Biochemist: The target is transcription elongation factor GreB: MSRAFVNEDHAAAQAEQPVERRVSEQPNYVTAAGLRLLQQRVAALNAQREQLLAEGERADKQQVANTQSELRYFAARVQSAQVVPPATSEQKVQIGSGVMFIDEDEQQHSVQLVGEDQADARQGLINWGSPLGRALLGAAPGDEVLWRRPAGDQMIVITAITSDAV

The starting binder is: MSDEKADKIYEYLKKNYGGSILNSDIELEDIKFLLGEKYSDEELKKMSLSELAKLFIKKYEEWLKEQ

Predicted starting complex, target first:
């Protein structure tokens, strides 16, 4: 029945998809590697969309809607991207810097400040605009800074800055 | 909340909200803390991952404003 297919489109009509991705208010600063990753993501989404279009009515409607929503988001992120200069200072944390620090439990951490779409805390890639990113930005080796966290703030001491650009 | 549930919420946030401030330095302990402030484990079990993610984002943004 034609009406039943329209009801399935309610789930696929996904007005929720544009709403679920937050629009960042901060500048879209990225490393050169970050821009390449955004461009690769757009290319992959375009290829996925073409595959889904070729499947016609057999295509998963939820997947079509998700792909289109993702493509709109990442295409806009490519367009708004501001590529930062390579982070070359070892004395001041910049976007793109590698940062080593020790926390209150004397555990050593190694992270890199990156744009928000490249961020992945489990890989040590920290959004420059996050509480940790903002605490590190502009700091120097030897500085003690506060890493604000919901579960409990931590003082950290920066031990080294590397000039890696990702 | 279990570490496994918190991990699923983290991965849902990463996949669906990606690149936001929330995904860069949030650990499982933070997810457990913010969601556990007002809701029991039993109440949280009744919620979908989408609902839990939206609740976490709301709580996290409230926390950020207090900082």
């Amino acid at each position: 029945m034609s009406r039943a297919f329209v009801n399935e489109d309610h789930a696929a009509a996904q007005a929720e998809q544009p709403v679920e991705r937050r629009v960042s208010e901060q500048p879209n600063y990225v490393t050169a590697a970050g821009l390449r990753l955004l461009q690769q993501r757009v290319a992959a989404l375009n290829a996925q969309r073409e595959q889904l279009l070729a499947e016609g009515e057999r295509a998963d409607k939820q997947q079509v809607a998700n792909t289109q929503s993702e493509l709109r988001y990442f295409a806009a992120r490519v367009q708004s991207a501001q590529v930062v200069p390579p982070a070359t200072s070892e004395q001041k944390v910049q976007i793109g810097s590698g940062v080593m620090f020790i926390d209150e439990d004397e555990q050593q951490h190694s992270v890199q400040l990156v744009g928000e779409d490249q961020a992945d805390a489990r890989q040590g890639l920290i959004n420059w605009g996050s509480p940790l990113g903002r605490a590190l930005l502009g700091a120097a080796p030897g500085d003690e800074v506060l890493w604000r966290r919901p579960a409990g703030d931590q003082m950290i001491v920066i031990t080294a800055i590397t000039s890696d650009a990702v | 909340m279990s570490d496994e549930k918190a991990d699923k919420i983290y991965e849902y946030l990463k996949k669906n909200y990606g690149g936001s401030i929330l995904n860069s330095d949030i650990e499982l302990e933070d997810i457990k803390f913010l969601l556990g402030e007002k809701y029991s484990d039993e109440e949280l079990k009744k919620m979908s991952l989408s609902e839990l993610a939206k609740l976490f984002i709301k709580k996290y943004e409230e926390w950020l404003k207090e900082q």

Structural biologist: Every structure and binding outcome here comes from a prediction model rather than a measurement.

Biochemist: Are Asp7Gln, Tyr17Asn and Leu34Gly together likely to make the binder stickier?

Structural biologist: No, likely far less sticky. Binder position 7, in the first helix, loses its salt bridge to target Arg122, and Gly34 has no side chain to rest on target Pro150. Position 17 stays marginal, and the binder shifts. Either loss could matter. The starting design remains our template, the best so far.

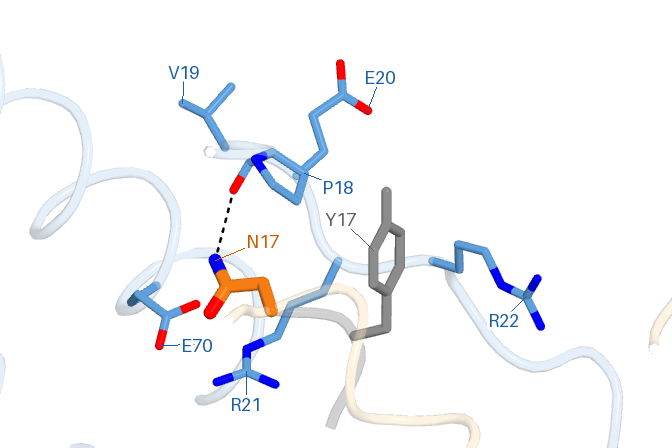
Tyr17Asn near target Val19, Glu20 and Arg21, with the old side chain gray, the new one orange and target residues blue. Here and below, any dashes link polar atoms that lie close in one sampled model; the text goes by what most predictions agree on, which may be fewer bonds.

Biochemist: What is the expected affinity change for Phe33Ala with Gly36Asn?

Structural biologist: A predicted increase. In the binder's third helix, Ala33 still meets target Pro150 and Ala151, while position 36 makes no lasting contact either way. Binder Asp30 now also packs against target Arg149. Perhaps losing the ring lets the helix settle, but neither change is tested alone. This mutant becomes the template.

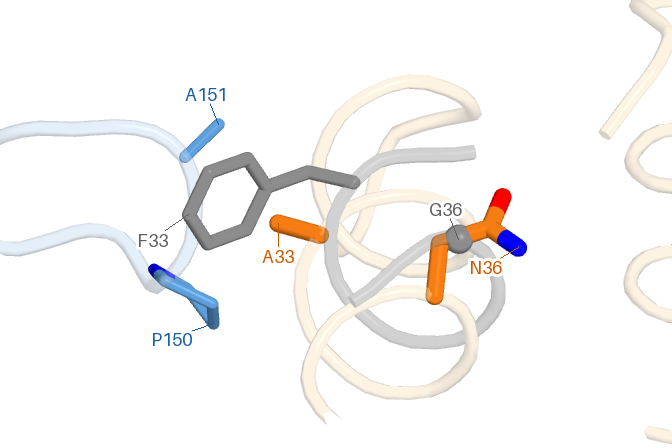
Phe33Ala and Gly36Asn, with target Pro150 and Ala151.

Biochemist: Would Asn16Ser and Lys54Ser hurt how it sticks?

Structural biologist: No, likely no real effect. Binder position 16 only grazes the target, and 54 has no stable contact before or after. Some new packing appears elsewhere, without evident benefit. The template stays.

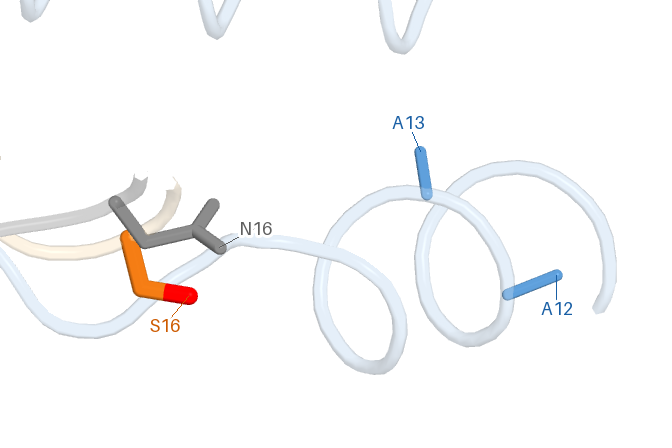
Asn16Ser, with target Ala12 and Ala13.

Biochemist: State whether Lys14Met with Gly19His is favourable or unfavourable for binding.

Structural biologist: Neither; it looks neutral in the model. Met14 gives up the salt bridge to target Asp120, suggesting that this pairing is dispensable. His19, in the binder's second helix, only brushes target Arg22. Neither change is kept.

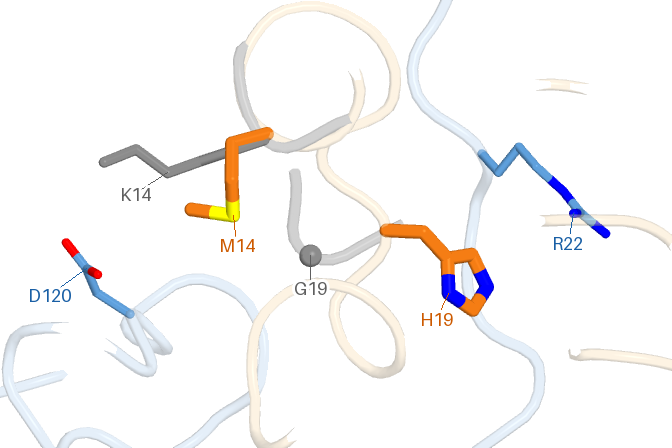
Gly19His and Lys14Met, with target Arg22 and Asp120.

Biochemist: Is Gly19His with Asn23Ser likely to make it stickier?

Structural biologist: No, likely unchanged. Binder Asn23 lies against target Ser130, whereas the shorter serine only skims it, Glu116 and Asn127. His19 is again peripheral. That packing seems to matter little, and we keep the template.

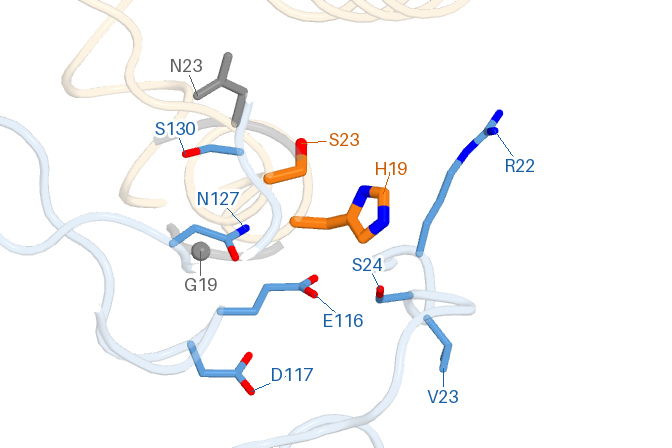
Asn23Ser and Gly19His, with target Glu116, Asn127 and Ser130.

Biochemist: What affinity change is expected for Gly19Asn with Leu34Tyr?

Structural biologist: A large predicted decrease, so both are dropped. Asn19 gains a hydrogen bond to the backbone of target Asp117, but Tyr34 loses leucine's contact with target Pro150, and binder Asp30 stops packing on target Arg149. With glycine and tyrosine both losing the proline, I suspect position 34 needs a medium-sized hydrophobic side chain.

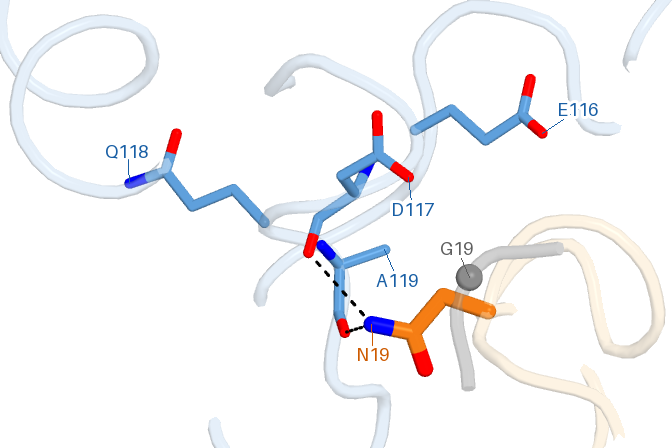
Gly19Asn, with target Glu116, Asp117 and Gln118.

Biochemist: Would Leu49His and Trp63Met hurt binding?

Structural biologist: Yes, they're predicted to hurt badly. In the binder's last helix, Trp63 spreads its broad ring across target Pro131, Arg148, Arg149 and Pro150. Methionine reaches only Pro150, and binder Leu64 loses Pro131 too. That is the likelier cause, though His49, away from the interface, could disturb the fold. The template stands.

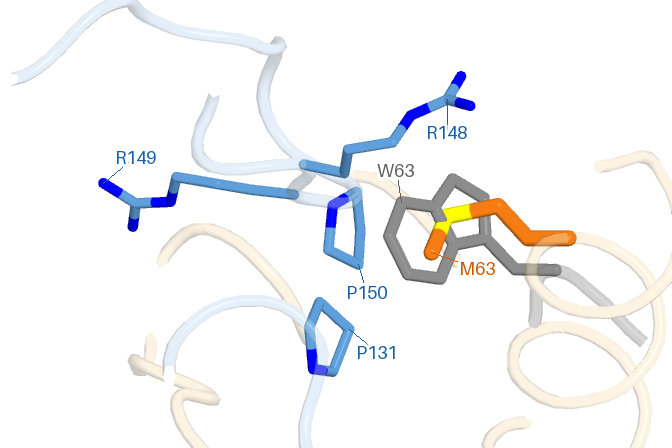
Trp63Met, with target Pro131, Arg148, Arg149 and Pro150.

Biochemist: Is Lys14Glu with Ser20Leu favourable or unfavourable?

Structural biologist: Neither; the prediction is about level. Reversing the charge at 14 removes its bridge to target Asp120, and Leu20 finds no stable partner. The binder shifts, its Glu11 losing target Arg122 while its Asn23 gains a backbone hydrogen bond with target Asn127. These first-helix bridges appear expendable. We stay with the template.

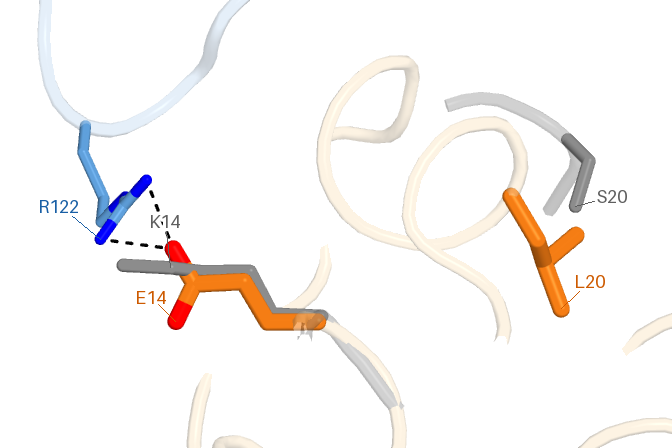
Ser20Leu and Lys14Glu, with target Arg122.

Biochemist: Are Asn23Met, Glu29Trp and Trp63Ile likely to make it stickier?

Structural biologist: No, likely much less sticky, so none is kept. Met23 loses target Ser130. Trp29 trades a salt bridge with target Arg149 for packing on His109, Val111, Leu132 and Trp147. Ile63 keeps the tryptophan's partners, but the binder moves and its Asp25 loses hold of target Leu132. The new hydrophobic contact may come at the expense of a better polar one.

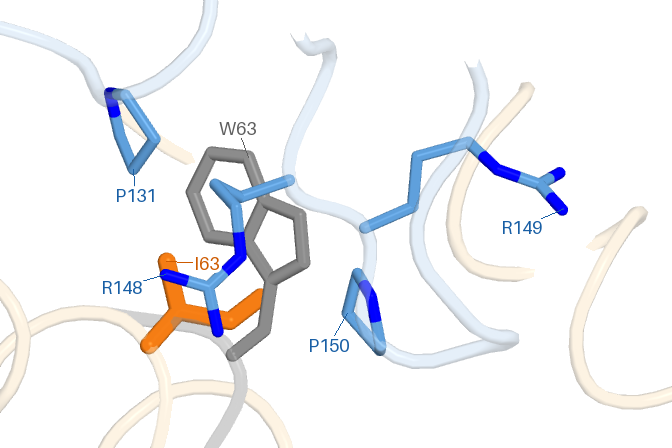
Trp63Ile, with target Pro131, Arg148, Arg149 and Pro150.

Biochemist: What is the expected affinity change for Asp7Asn, Lys14Met and Leu64Phe?

Structural biologist: None to speak of is predicted. Asn7 replaces the salt bridge to target Arg122 with a hydrogen bond, and Met14 again loses target Asp120. Phe64 keeps target Pro131 and reaches Arg134, while binder Asp30 loses its packing on target Arg149. Gains and losses may cancel, and the template stays.

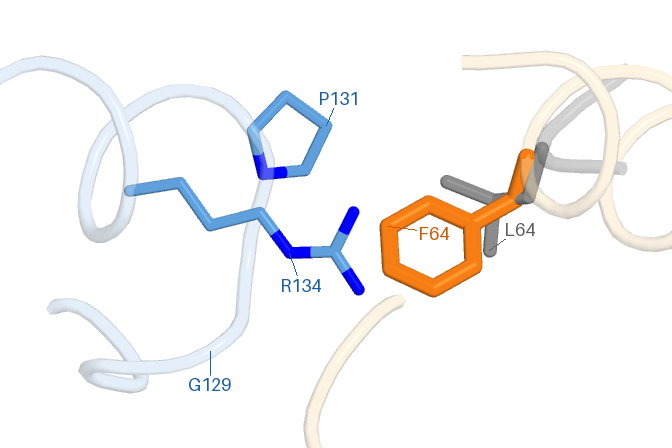
Leu64Phe, with target Gly129, Pro131 and Arg134.

Biochemist: Would Gly18Arg, Ser20Phe and Asn23Ser hurt?

Structural biologist: No, they should help, actually, by the prediction. Arg18 and Phe20 make no lasting contact, but Ser23 trades packing on target Ser130 for a backbone hydrogen bond with Asn127. The binder repositions: its Tyr10 hydrogen-bonds to target Arg122, Leu22 packs on target Asp120, and Asp25 on target Pro131. The salt bridges from binder Asp7 and Lys14 go. Asn23Ser gave no gain alongside His19, so the combination may be reseating the second helix. This is the new template.

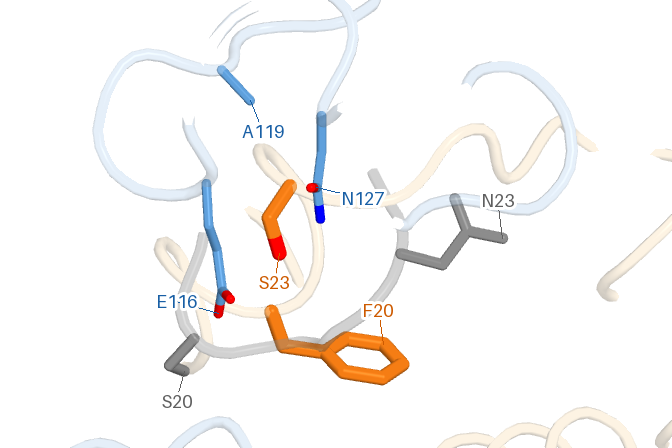
Asn23Ser and Ser20Phe, with target Glu116, Ala119 and Asn127.

Biochemist: State whether Leu22Val with Tyr60Leu is favourable or unfavourable.

Structural biologist: Strongly unfavourable in the model. Val22 loses both the packing on target Asp120 and a backbone-to-backbone hydrogen bond with Ala121. Leu60 scarcely reaches target Pro150, which the tyrosine packed against. Both smaller side chains seem to underfill their sites, and the binder shifts. Neither is kept.

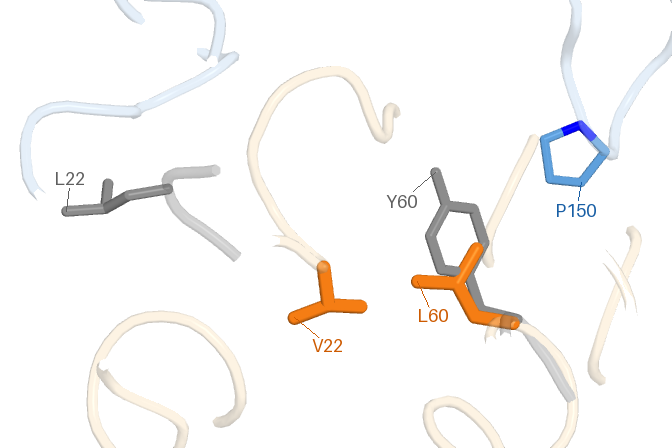
Leu22Val and Tyr60Leu, with target Pro150.

Biochemist: Are Asp25Leu, Trp63Tyr and Gln67Asp likely to make it stickier?

Structural biologist: No, likely far less sticky. Asp25, in a binder loop, hydrogen-bonds to target Trp147 and the backbone of Leu132. Leucine packs there but cannot make those bonds. Tyr63 loses target Pro131 while gaining a hydrogen bond to the Arg149 backbone, and Asp67 adds a salt bridge with target Arg148. The binder shifts, and these gains apparently fall short. The template holds.

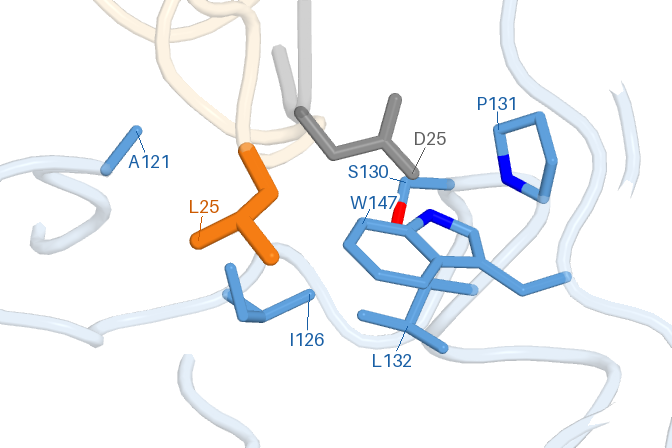
Asp25Leu, with target Ala121, Ile126, Leu132 and Trp147.

Biochemist: What affinity change is expected for Asp25Gln with Leu34Met?

Structural biologist: A large predicted decrease. Met34 still contacts target Pro150, so suspicion falls on Gln25, which packs against target Ile126 and Trp147 but makes neither of aspartate's hydrogen bonds. Polarity alone seems insufficient; length and charge probably matter. Both changes are set aside.

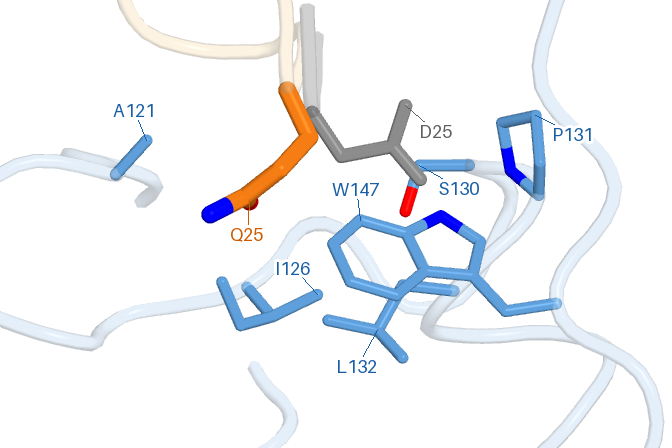
Asp25Gln, with target Ile126, Leu132 and Trp147.

Biochemist: Would Asp25Leu, Glu61Asp and Leu64Phe hurt?

Structural biologist: Yes, they're predicted to hurt a great deal. Asp61 preserves the salt bridge to target Arg22, and Phe64 retains target Pro131 and adds Arg134. Leu25 again swaps hydrogen bonds for nonpolar packing as the binder moves, making it the likeliest cause. We keep the template.

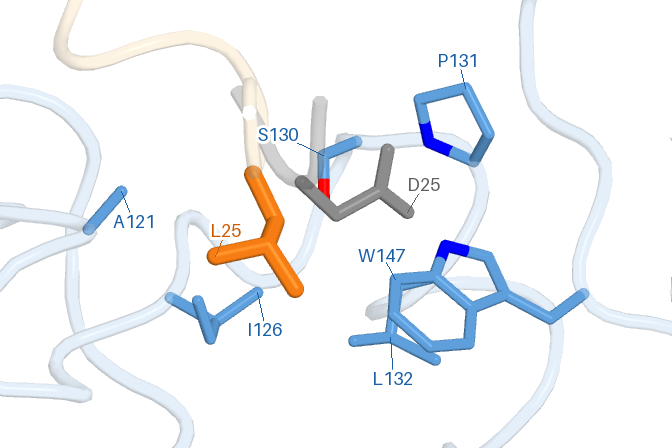
Asp25Leu, with target Pro131, Leu132 and Trp147.

Biochemist: Is Glu27Val with Leu64Phe favourable or unfavourable?

Structural biologist: Predicted to be very unfavourable. Binder loop residue 27 loses its salt bridge to target Arg149, lying against Ala121 and Arg122 instead, and in the shifted complex Phe64 only grazes target Pro131. Phe64 was tolerated in an earlier template, so I lean toward the lost charge as the reason. Neither carries forward.

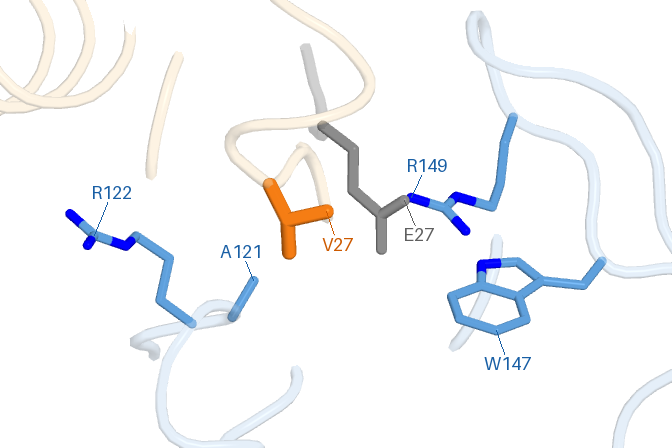
Glu27Val, with target Ala121, Arg122 and Arg149.

Biochemist: Are Leu22Trp, Asp25Thr and Asp30Tyr likely to make it stickier?

Structural biologist: No, likely much less sticky. Trp22 loses target Asp120 and Ala121, and Thr25 loses its hydrogen bonds, merely brushing Ala121. Tyr30 keeps target Pro150 but forfeits the Arg149 salt bridge and the hydrogen bond to the Ala151 backbone. The binder shifts, and its Glu27 loses Arg149 as well. So much goes at once that the blame cannot be divided.

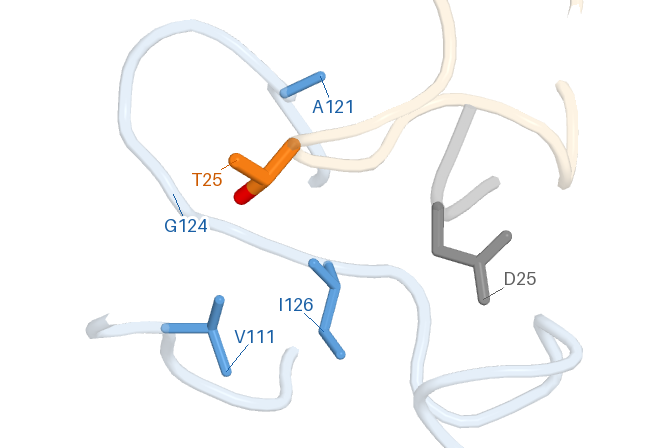
Asp25Thr, with target Val111, Ala121 and Ile126.

Biochemist: Which design comes out best overall?

Structural biologist: The current template, carrying Gly18Arg, Ser20Phe, Asn23Ser, Phe33Ala and Gly36Asn. It is predicted to bind far better than the start, with a confidently modelled interface: MSDEKADKIYEYLKKNYRGFILSSDIELEDIKALLNEKYSDEELKKMSLSELAKLFIKKYEEWLKEQ

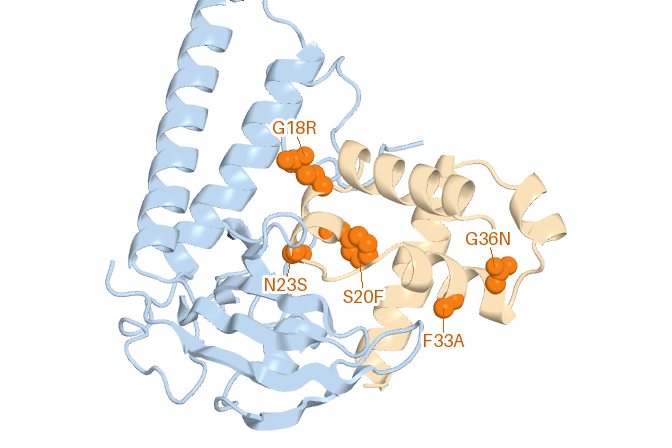
The whole final complex, with the target pale blue, the binder pale orange and side chains that differ from the start as orange spheres.

Biochemist: So what does this target want from a binder?

Structural biologist: The predictions favour aspartate at binder position 25, hydrogen-bonding to target Trp147 and the Leu132 backbone, and acidic residues at 27 and 30 facing target Arg149. Around target Pro131 and Pro150, they favour hydrophobic packing from binder Leu34, Tyr60, Trp63 and Leu64, with a small alanine sufficient at 33. Binder Leu22 and Ser23 supply backbone hydrogen bonds with target Ala121 and Asn127, while Tyr10 meets target Arg122 and Glu61 pairs with target Arg22. The first helix's salt bridges look optional.

Since every mutant combines changes, individual roles are inferences. Still, the predictions argue against replacing Asp25, removing the acids near target Arg149, shrinking Tyr60 or Trp63, or straying far from leucine's shape at 22 and 34.